Scientist: The site on our target, a SnoaL-like domain-containing protein from a Verrucomicrobiota bacterium, mixes hydrophobic side chains with charges of both signs. How does a nanobody cover the greasy parts without stranding a charge away from water?

The target is: MNEDAALSMLLRNLKHDQVYAKRISLDCVTFDTEEKTNAYFQFALRENHTAKCGGDPDTSPIVDRYRVYRASGKIEWLNAVEDNWQPYNRSRIK

The starting nanobody is: DVQLVESGGGLVQPGGSLRLSCAASESLSDDSVLAWYRQGPGEQRELVAVILSEDFIIYADSVKGRFTISRDNAKNMVYLLMSNLRPEDTAVYYCNRLIGGPWGQGTQVTVSS

The predicted pose of the binder on its target:
Amino acid sequence: MNEDAALSMLLRNLKHDQVYAKRISLDCVTFDTEEKTNAYFQFALRENHTAKCGGDPDTSPIVDRYRVYRASGKIEWLNAVEDNWQPYNRSRIK
Amino acid sequence: DVQLVESGGGLVQPGGSLRLSCAASESLSDDSVLAWYRQGPGEQRELVAVILSEDFIIYADSVKGRFTISRDNAKNMVYLLMSNLRPEDTAVYYCNRLIGGPWGQGTQVTVSS
């Protein structure tokens, strides 16, 4: 799958599972492609600090990082506490 | 890079409507995630609406119920129908892929009596 398809798959899961419903609205998040490899795309989700979304306009903190695998469509989430990549599971993402 | 060209802006009275158009320079895949943004005077560019498909649309809270995003892949077009416009909707409107890409010139929308 290409980059657009990988992002769309990630977004469908995040919206369906309401991962950020109590944390940040998806319209206040930016999506950056940090890595493109033969195996996966790695996306960083960041807070978009604007007048409407709030926060310091000079900063854009990381919300979470995800990998979407090109062949399988498998999604992994970076558990920053354990410093490892884990299978995407809405119950683990806070 | 896909180039996106905005059009359809203009001067309109409060409560009025406009339809913005975004023309892509080449075919947009069904998987592309498209968005409208806007930037008011002295403000940062902000997200207005996102579309992947008719079943996947996100709106900024400030425009919910008033704006409708749509796409026509056969024509390589994305649209933003704006209704019940308010002075605070005054901005230059841009379309782009959500993942990023070159910005167009935008189209000016001015809501004033």

Colleague: All the structures and outcomes here are computed predictions about the interface, not measurements. Numbering runs sequentially along each chain, with no antibody scheme. Initially, the binder's CDR1 and CDR3 loops meet the target around Asp4, Leu7 and Leu11, while CDR2 reaches Arg12 and Lys15. Each variant makes replacements in the template, meaning the best binder so far.

Scientist: Does serine 32 to aspartate, with tyrosine 59 to phenylalanine, cost us any binding?

Colleague: Yes, predicted binding falls sharply. Binder Ser32 in CDR1 grazes target Asp4, and binder Tyr59 in CDR2 grazes target Asp27. The variant has no reliable pose, so repulsion between the new aspartate and target Asp4 is only a possibility.

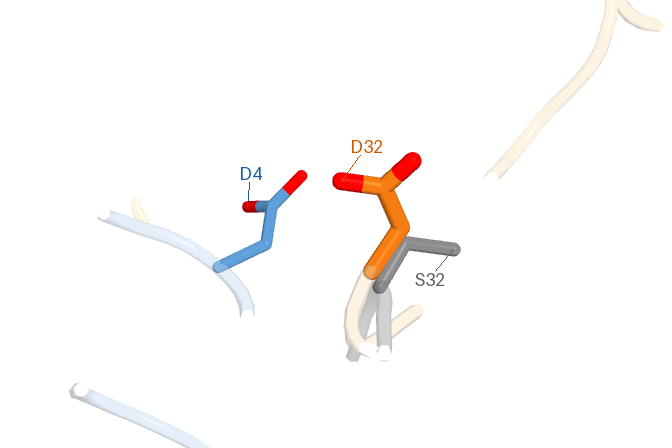
Serine 32 to aspartate is overlaid on the template's pose by target Asp4, with the old side chain gray, the new orange and the target blue. Throughout, dashed lines are the polar contacts of just the one model drawn; only those that persist from model to model count as bonds in the text.

Scientist: Suppose we take serine 29 to tyrosine and isoleucine 99 to alanine. Is that an upgrade?

Colleague: No, a large predicted downgrade, with no trustworthy placement. Binder Ser29 in CDR1 only brushes target Asp4, but binder Ile99 in CDR3 rests against target Glu3, Leu7 and Phe43. Alanine may leave a gap there, though the tyrosine could also interfere.

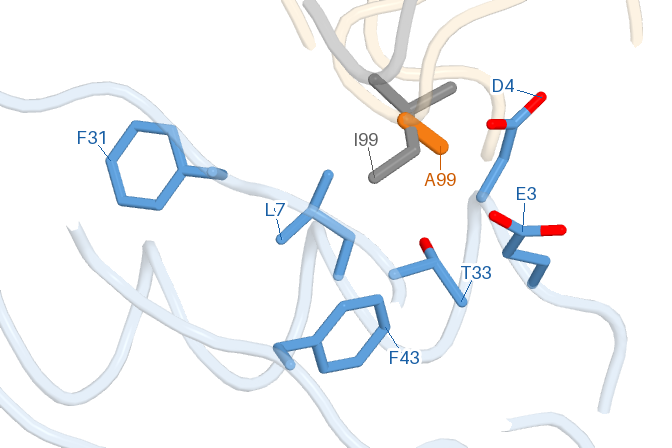
Isoleucine 99 to alanine appears with target Glu3, Leu7 and Phe43.

Scientist: Is aspartate 31 to glutamate, with isoleucine 58 to glutamate, a gain in affinity?

Colleague: Yes, predicted affinity improves greatly, and this becomes the template. Binder Glu31 keeps the aspartate's contact with target Ala5 and also reaches Asp4. Binder position 58 trades packing against target Lys15 and Leu26 for a salt bridge to that lysine. Charge pairing plausibly helps, but the replacements come together and other contacts shift too, including a new hydrogen bond from the backbone of binder Arg45 to target Asn48.

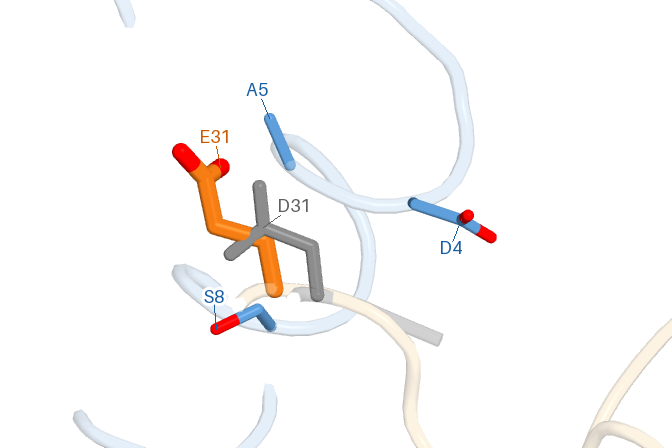
Aspartate 31 to glutamate appears with target Asp4, Ala5 and Ser8.

Scientist: Should I expect isoleucine 57 to threonine and isoleucine 99 to valine to leave binding intact, or change it?

Colleague: Leave it intact, by prediction, so the template stays. Binder position 57 goes from a glancing contact to a backbone hydrogen bond with target Lys15. The template's Ile99 now lies against target Leu7, Phe31, Asp32, Thr33 and Phe43, whereas the shorter valine meets Glu3, Asp4 and Leu7. Gains and losses may cancel.

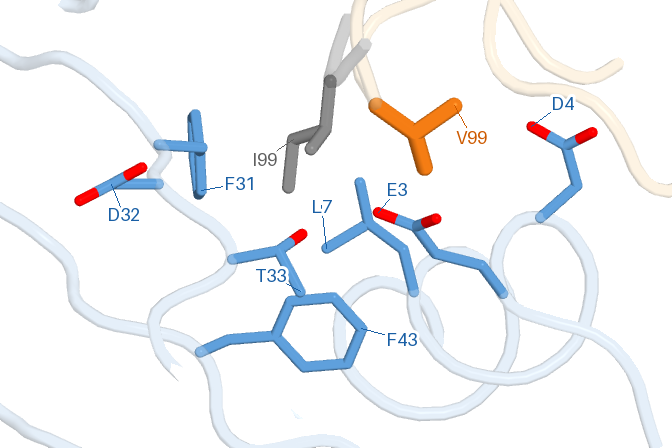
Isoleucine 99 to valine appears with target Glu3, Asp4, Leu7 and Phe31.

Scientist: Do serine 32 to alanine and aspartate 55 to glutamate cost anything?

Colleague: No cost; modelled binding holds, and the template is unchanged. Before and after, binder position 32 only skims target Asp4, and position 55 skims target Lys15. Such marginal contacts may explain the indifference.

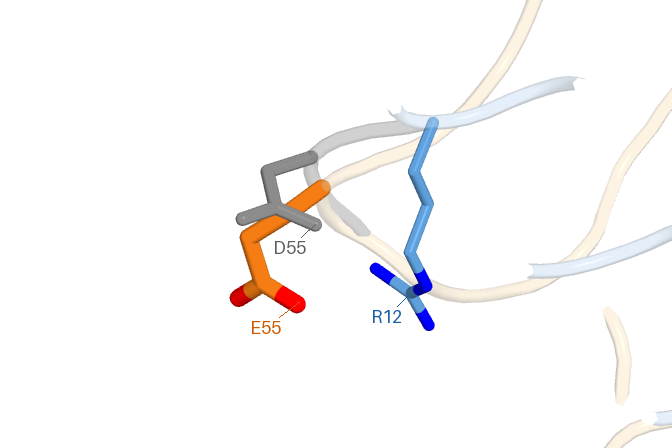
Aspartate 55 to glutamate appears with target Arg12.

Scientist: Would glutamate 31 to histidine, with isoleucine 99 to tyrosine, be an upgrade?

Colleague: No, a steep computed downgrade, without a dependable pose. Binder Glu31's packing on target Asp4 and Ala5 is at stake, and a tyrosine ring may be too large for binder Ile99's place beside target Leu7 and Phe31.

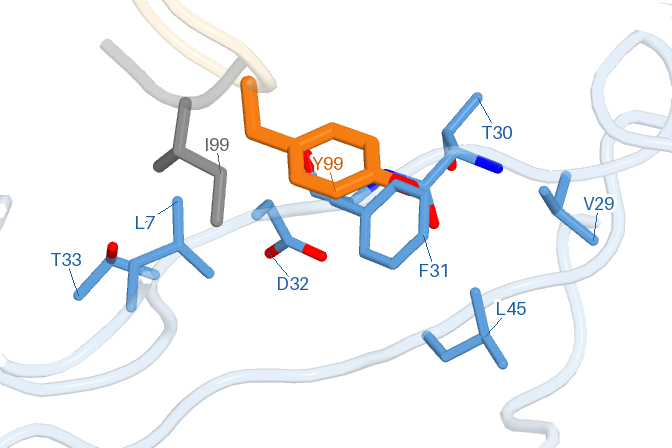
Isoleucine 99 to tyrosine is overlaid on the template's pose near target Leu7, Phe31 and Thr33.

Scientist: Do leucine 52 to tyrosine and isoleucine 99 to proline gain affinity?

Colleague: No, they greatly reduce predicted affinity, and the placement is uncertain. Binder Leu52 in CDR2 sits against target Ser8 and Arg12, where a ring might crowd the helix. Proline restricts the backbone and could distort CDR3 near target Leu7.

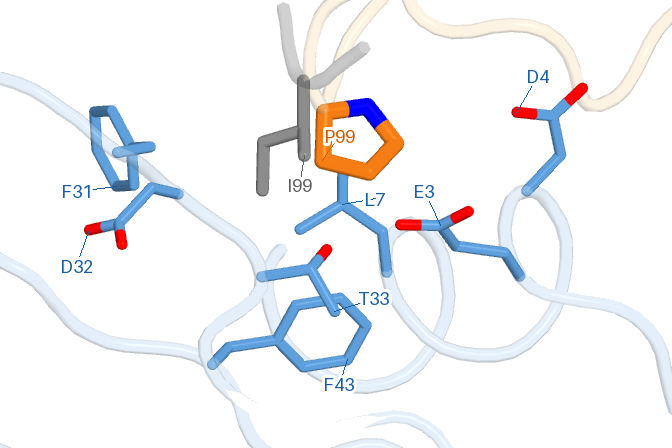
Isoleucine 99 to proline is overlaid on the template's pose near target Leu7, Phe31 and Phe43.

Scientist: Would phenylalanine 56 to serine and isoleucine 57 to threonine leave binding intact?

Colleague: They change it much for the worse in the prediction, leaving no convincing pose. Binder Phe56 lies across target Leu11, Arg12 and Lys15, whose carbon chains offer a surface that serine can hardly cover. The threonine also occurs in an earlier neutral variant, so I suspect the missing ring.

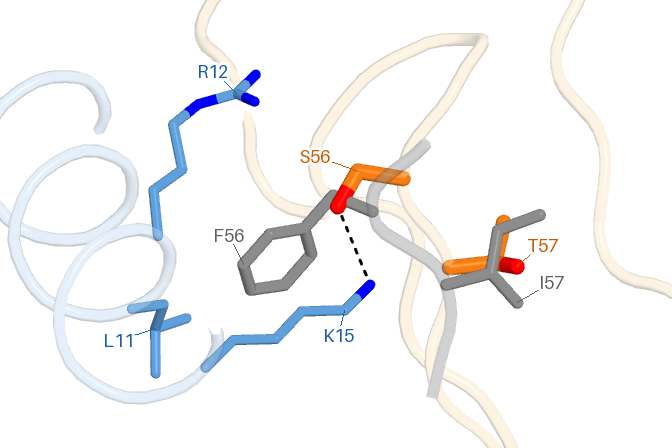
Phenylalanine 56 to serine and isoleucine 57 to threonine appear with target Leu11, Arg12 and Lys15.

Scientist: Is there a cost to glutamate 58 to aspartate with arginine 97 to tyrosine?

Colleague: Yes, a large predicted loss, with no settled pose. The template has salt bridges from its Glu58 to target Lys15 and from its CDR3 Arg97 to target Asp4. Aspartate shortens the reach and tyrosine removes the charge, so either could be responsible.

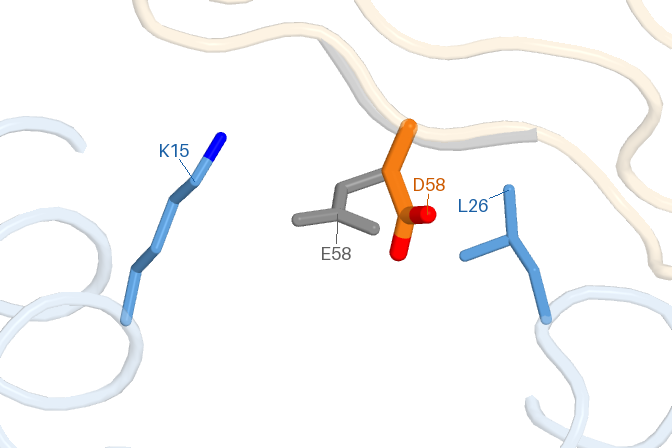
Glutamate 58 to aspartate is overlaid on the template's pose by target Lys15 and Leu26.

Scientist: Suppose we change serine 32 to tyrosine and leucine 52 to valine. An upgrade?

Colleague: No, a major modelled downgrade, and the new contacts are unknown. Tyrosine adds bulk near target Asp4, while valine may fall short of target Ser8 and Arg12, which leucine reaches.

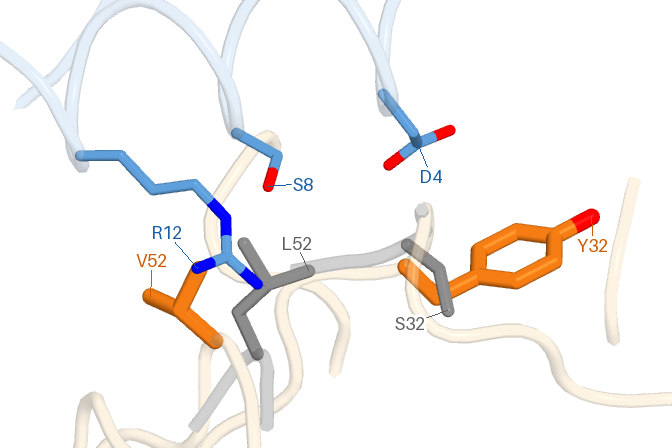
Leucine 52 to valine and serine 32 to tyrosine appear with target Asp4, Ser8 and Arg12.

Scientist: Is serine 32 to methionine, with isoleucine 99 to threonine, a gain in affinity?

Colleague: Yes, predicted affinity improves, and both enter the template. Binder Met32 packs against target Asp4, which serine hardly reaches. Binder Thr99 keeps target Leu7 but gives up Phe31, Asp32, Thr33 and Phe43 for Glu3 and Asp4, hydrogen bonding to the latter. Binder Val33 loses target Leu7. Threonine is shaped like valine but carries a hydroxyl suited to a carboxylate, though methionine may contribute as much.

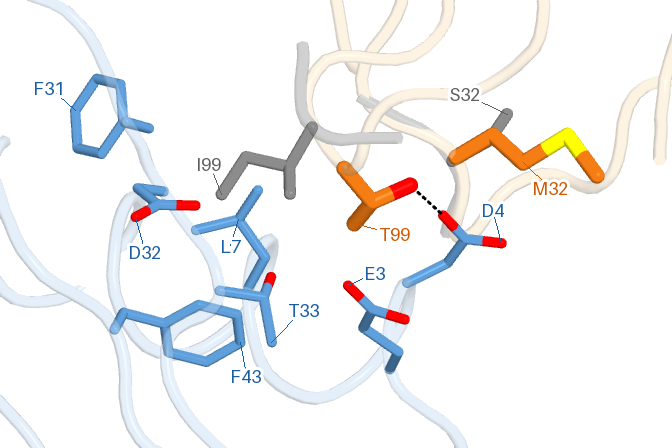
Isoleucine 99 to threonine and serine 32 to methionine appear with target Glu3, Asp4 and Leu7.

Scientist: Should leucine 52 to tyrosine and arginine 97 to histidine change binding?

Colleague: Yes, much for the worse by prediction, with no reliable arrangement. Histidine is shorter and mostly neutral, so it probably cannot maintain the salt bridge to target Asp4. Tyrosine may again crowd target Ser8 and Arg12.

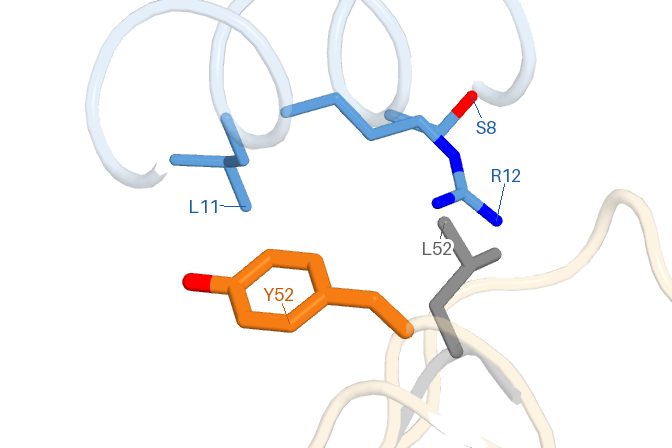
Leucine 52 to tyrosine is overlaid on the template's pose by target Ser8, Leu11 and Arg12.

Scientist: Do phenylalanine 56 to tyrosine and tyrosine 59 to leucine cost us anything?

Colleague: Yes, a great deal of computed binding, and the pose is unresolved. An added hydroxyl might fit poorly against target Leu11, Arg12 and Lys15. Binder Tyr59 only brushes target Leu26, but its replacement could matter too.

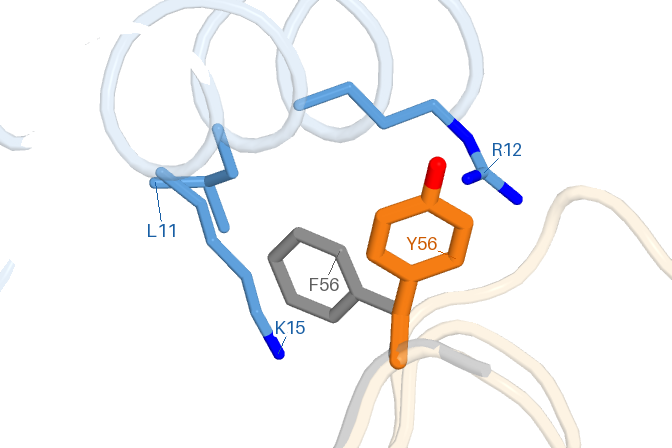
Phenylalanine 56 to tyrosine is overlaid on the template's pose by target Leu11, Arg12 and Lys15.

Scientist: Would leucine 52 to isoleucine, with leucine 98 to tyrosine, be an upgrade?

Colleague: No, a large predicted downgrade, with no credible placement. Binder Leu98 in CDR3 nestles against target Leu7 and Phe31, a hydrophobic patch that may reject a larger, polar-tipped ring. Isoleucine only moves a branch beside target Ser8 and Arg12, but its effect is not isolated.

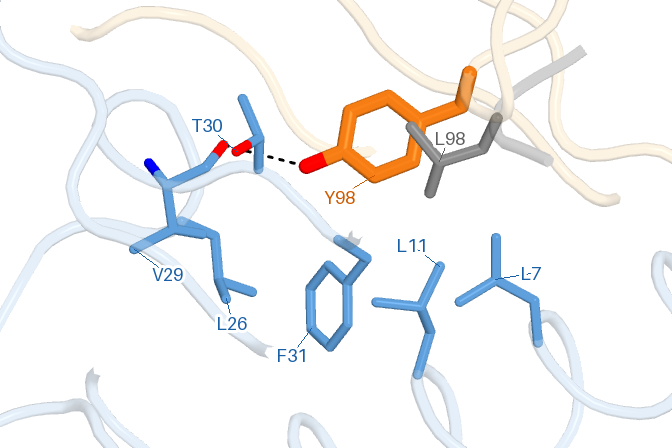
Leucine 98 to tyrosine appears with target Leu7, Leu11 and Phe31.

Scientist: Do serine 53 to arginine and tyrosine 59 to phenylalanine raise affinity?

Colleague: No, predicted affinity drops steeply. Binder positions 53 and 59 still just graze target Arg12 and Leu26, respectively, so the contacts do not explain it. Repulsion between the arginines is only a guess.

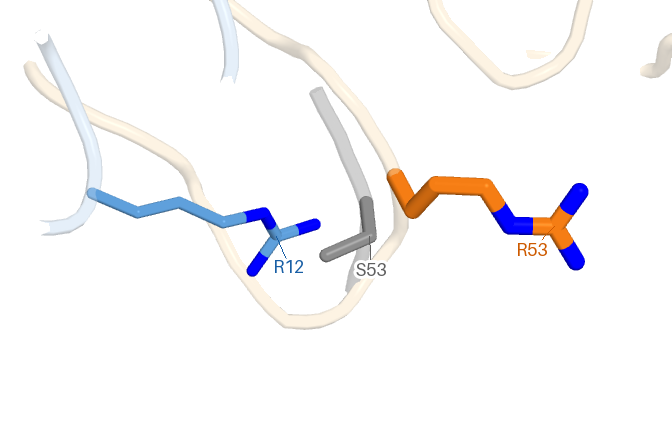
Serine 53 to arginine appears with target Arg12.

Scientist: Should I expect binding to stay intact with serine 53 to threonine and tyrosine 59 to aspartate?

Colleague: Expect it to become far worse. The original side chains make only light contact with target Arg12 and Leu26, and the variant cannot be placed reliably, so the cause is unclear.

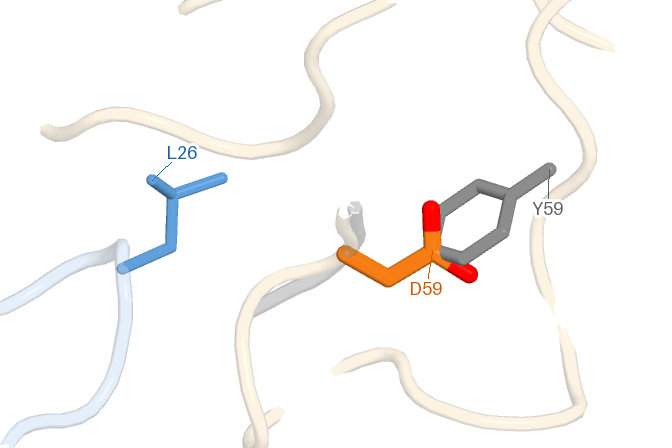
Tyrosine 59 to aspartate is overlaid on the template's pose by target Leu26.

Scientist: Does leucine 52 to isoleucine, with tyrosine 59 to lysine, cost any binding?

Colleague: No, it gains predicted binding, and both join the template. Binder Ile52 keeps target Ser8 and Arg12, and binder Lys59, like tyrosine, scarcely reaches target Leu26. The additions lie elsewhere: binder Asp55 forms a salt bridge with target Arg12, and binder Val33 regains target Leu7. The loops may settle differently, through either replacement. This also points to the tyrosine at binder position 98 as the likelier problem in the earlier Ile52 variant.

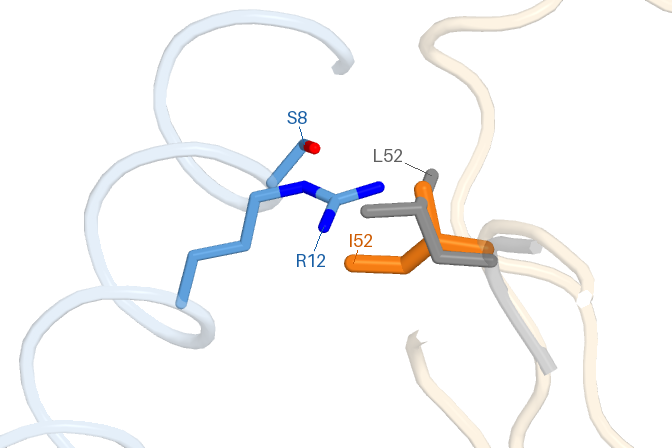
Leucine 52 to isoleucine appears with target Ser8 and Arg12.

Scientist: Suppose we take phenylalanine 56 to threonine and threonine 99 to phenylalanine. Is that an upgrade?

Colleague: No, a severe modelled downgrade, with no firm pose. The binder gives up both the ring covering target Leu11, Arg12 and Lys15 and the hydroxyl at target Asp4. Either loss could matter, as could the new bulk in CDR3.

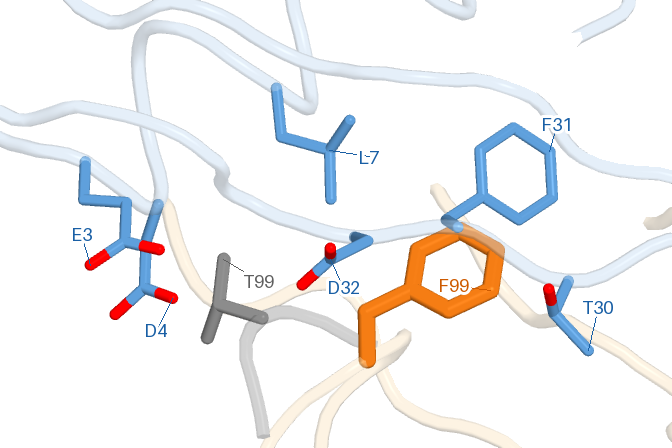
Threonine 99 to phenylalanine is overlaid on the template's pose by target Glu3, Asp4 and Leu7.

Scientist: Is isoleucine 52 to tryptophan, with arginine 97 to lysine, a gain in affinity?

Colleague: No, computed affinity is far lower, and the geometry is uncertain. Tryptophan may overfill the space by target Ser8 and Arg12. Lysine keeps the charge but lacks arginine's reach and forked hydrogen bonding toward target Asp4.

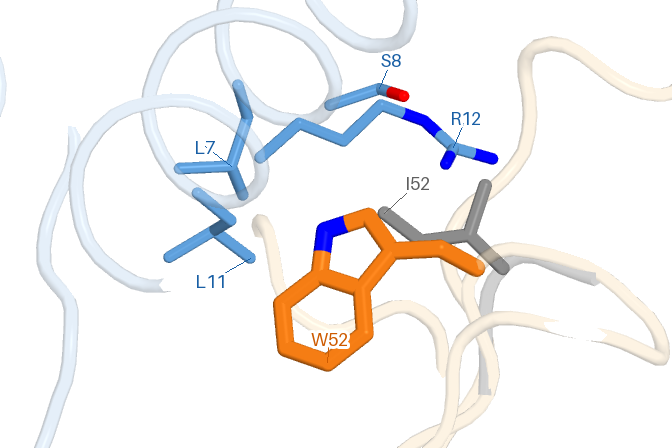
Isoleucine 52 to tryptophan is overlaid on the template's pose by target Ser8, Leu11 and Arg12.

Scientist: Which design is best overall?

Colleague: The one carrying Glu31, Met32, Ile52, Glu58, Lys59 and Thr99. It is predicted to bind far better than the start, with a confidently modelled interface.

Its sequence is: DVQLVESGGGLVQPGGSLRLSCAASESLSDEMVLAWYRQGPGEQRELVAVIISEDFIEKADSVKGRFTISRDNAKNMVYLLMSNLRPEDTAVYYCNRLTGGPWGQGTQVTVSS

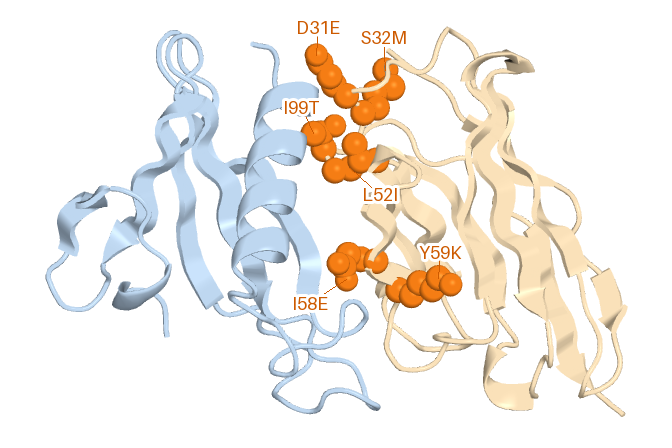
The final complex shows the target in pale blue and the binder in pale orange, with side chains that differ from the start as orange spheres.

Scientist: So what does this target want from a binder?

Colleague: The predictions favor a hydrophobic centre bordered by paired charges. Binder Val33, Phe56 and Leu98 cover the target's Leu7, Leu11 and Phe31 patch. Around them, binder Arg97 pairs with target Asp4, binder Asp55 with target Arg12, and binder Glu58 with target Lys15. The framework also takes part, with its Leu47 against target Leu26 and Phe31 and its Glu46 paired with target Lys52.

On the binder, they favor leucine or isoleucine at 52 and a compact side chain branched near the backbone at 99. The gains come in pairs: Glu31 with Glu58, Met32 with Thr99, and Ile52 with Lys59. The losses are paired too, so the warnings are inferences. The predictions argue against aromatic bulk at binder positions 52, 98 and 99, and against replacing the binder's Phe56 or Arg97, even with a close chemical relative.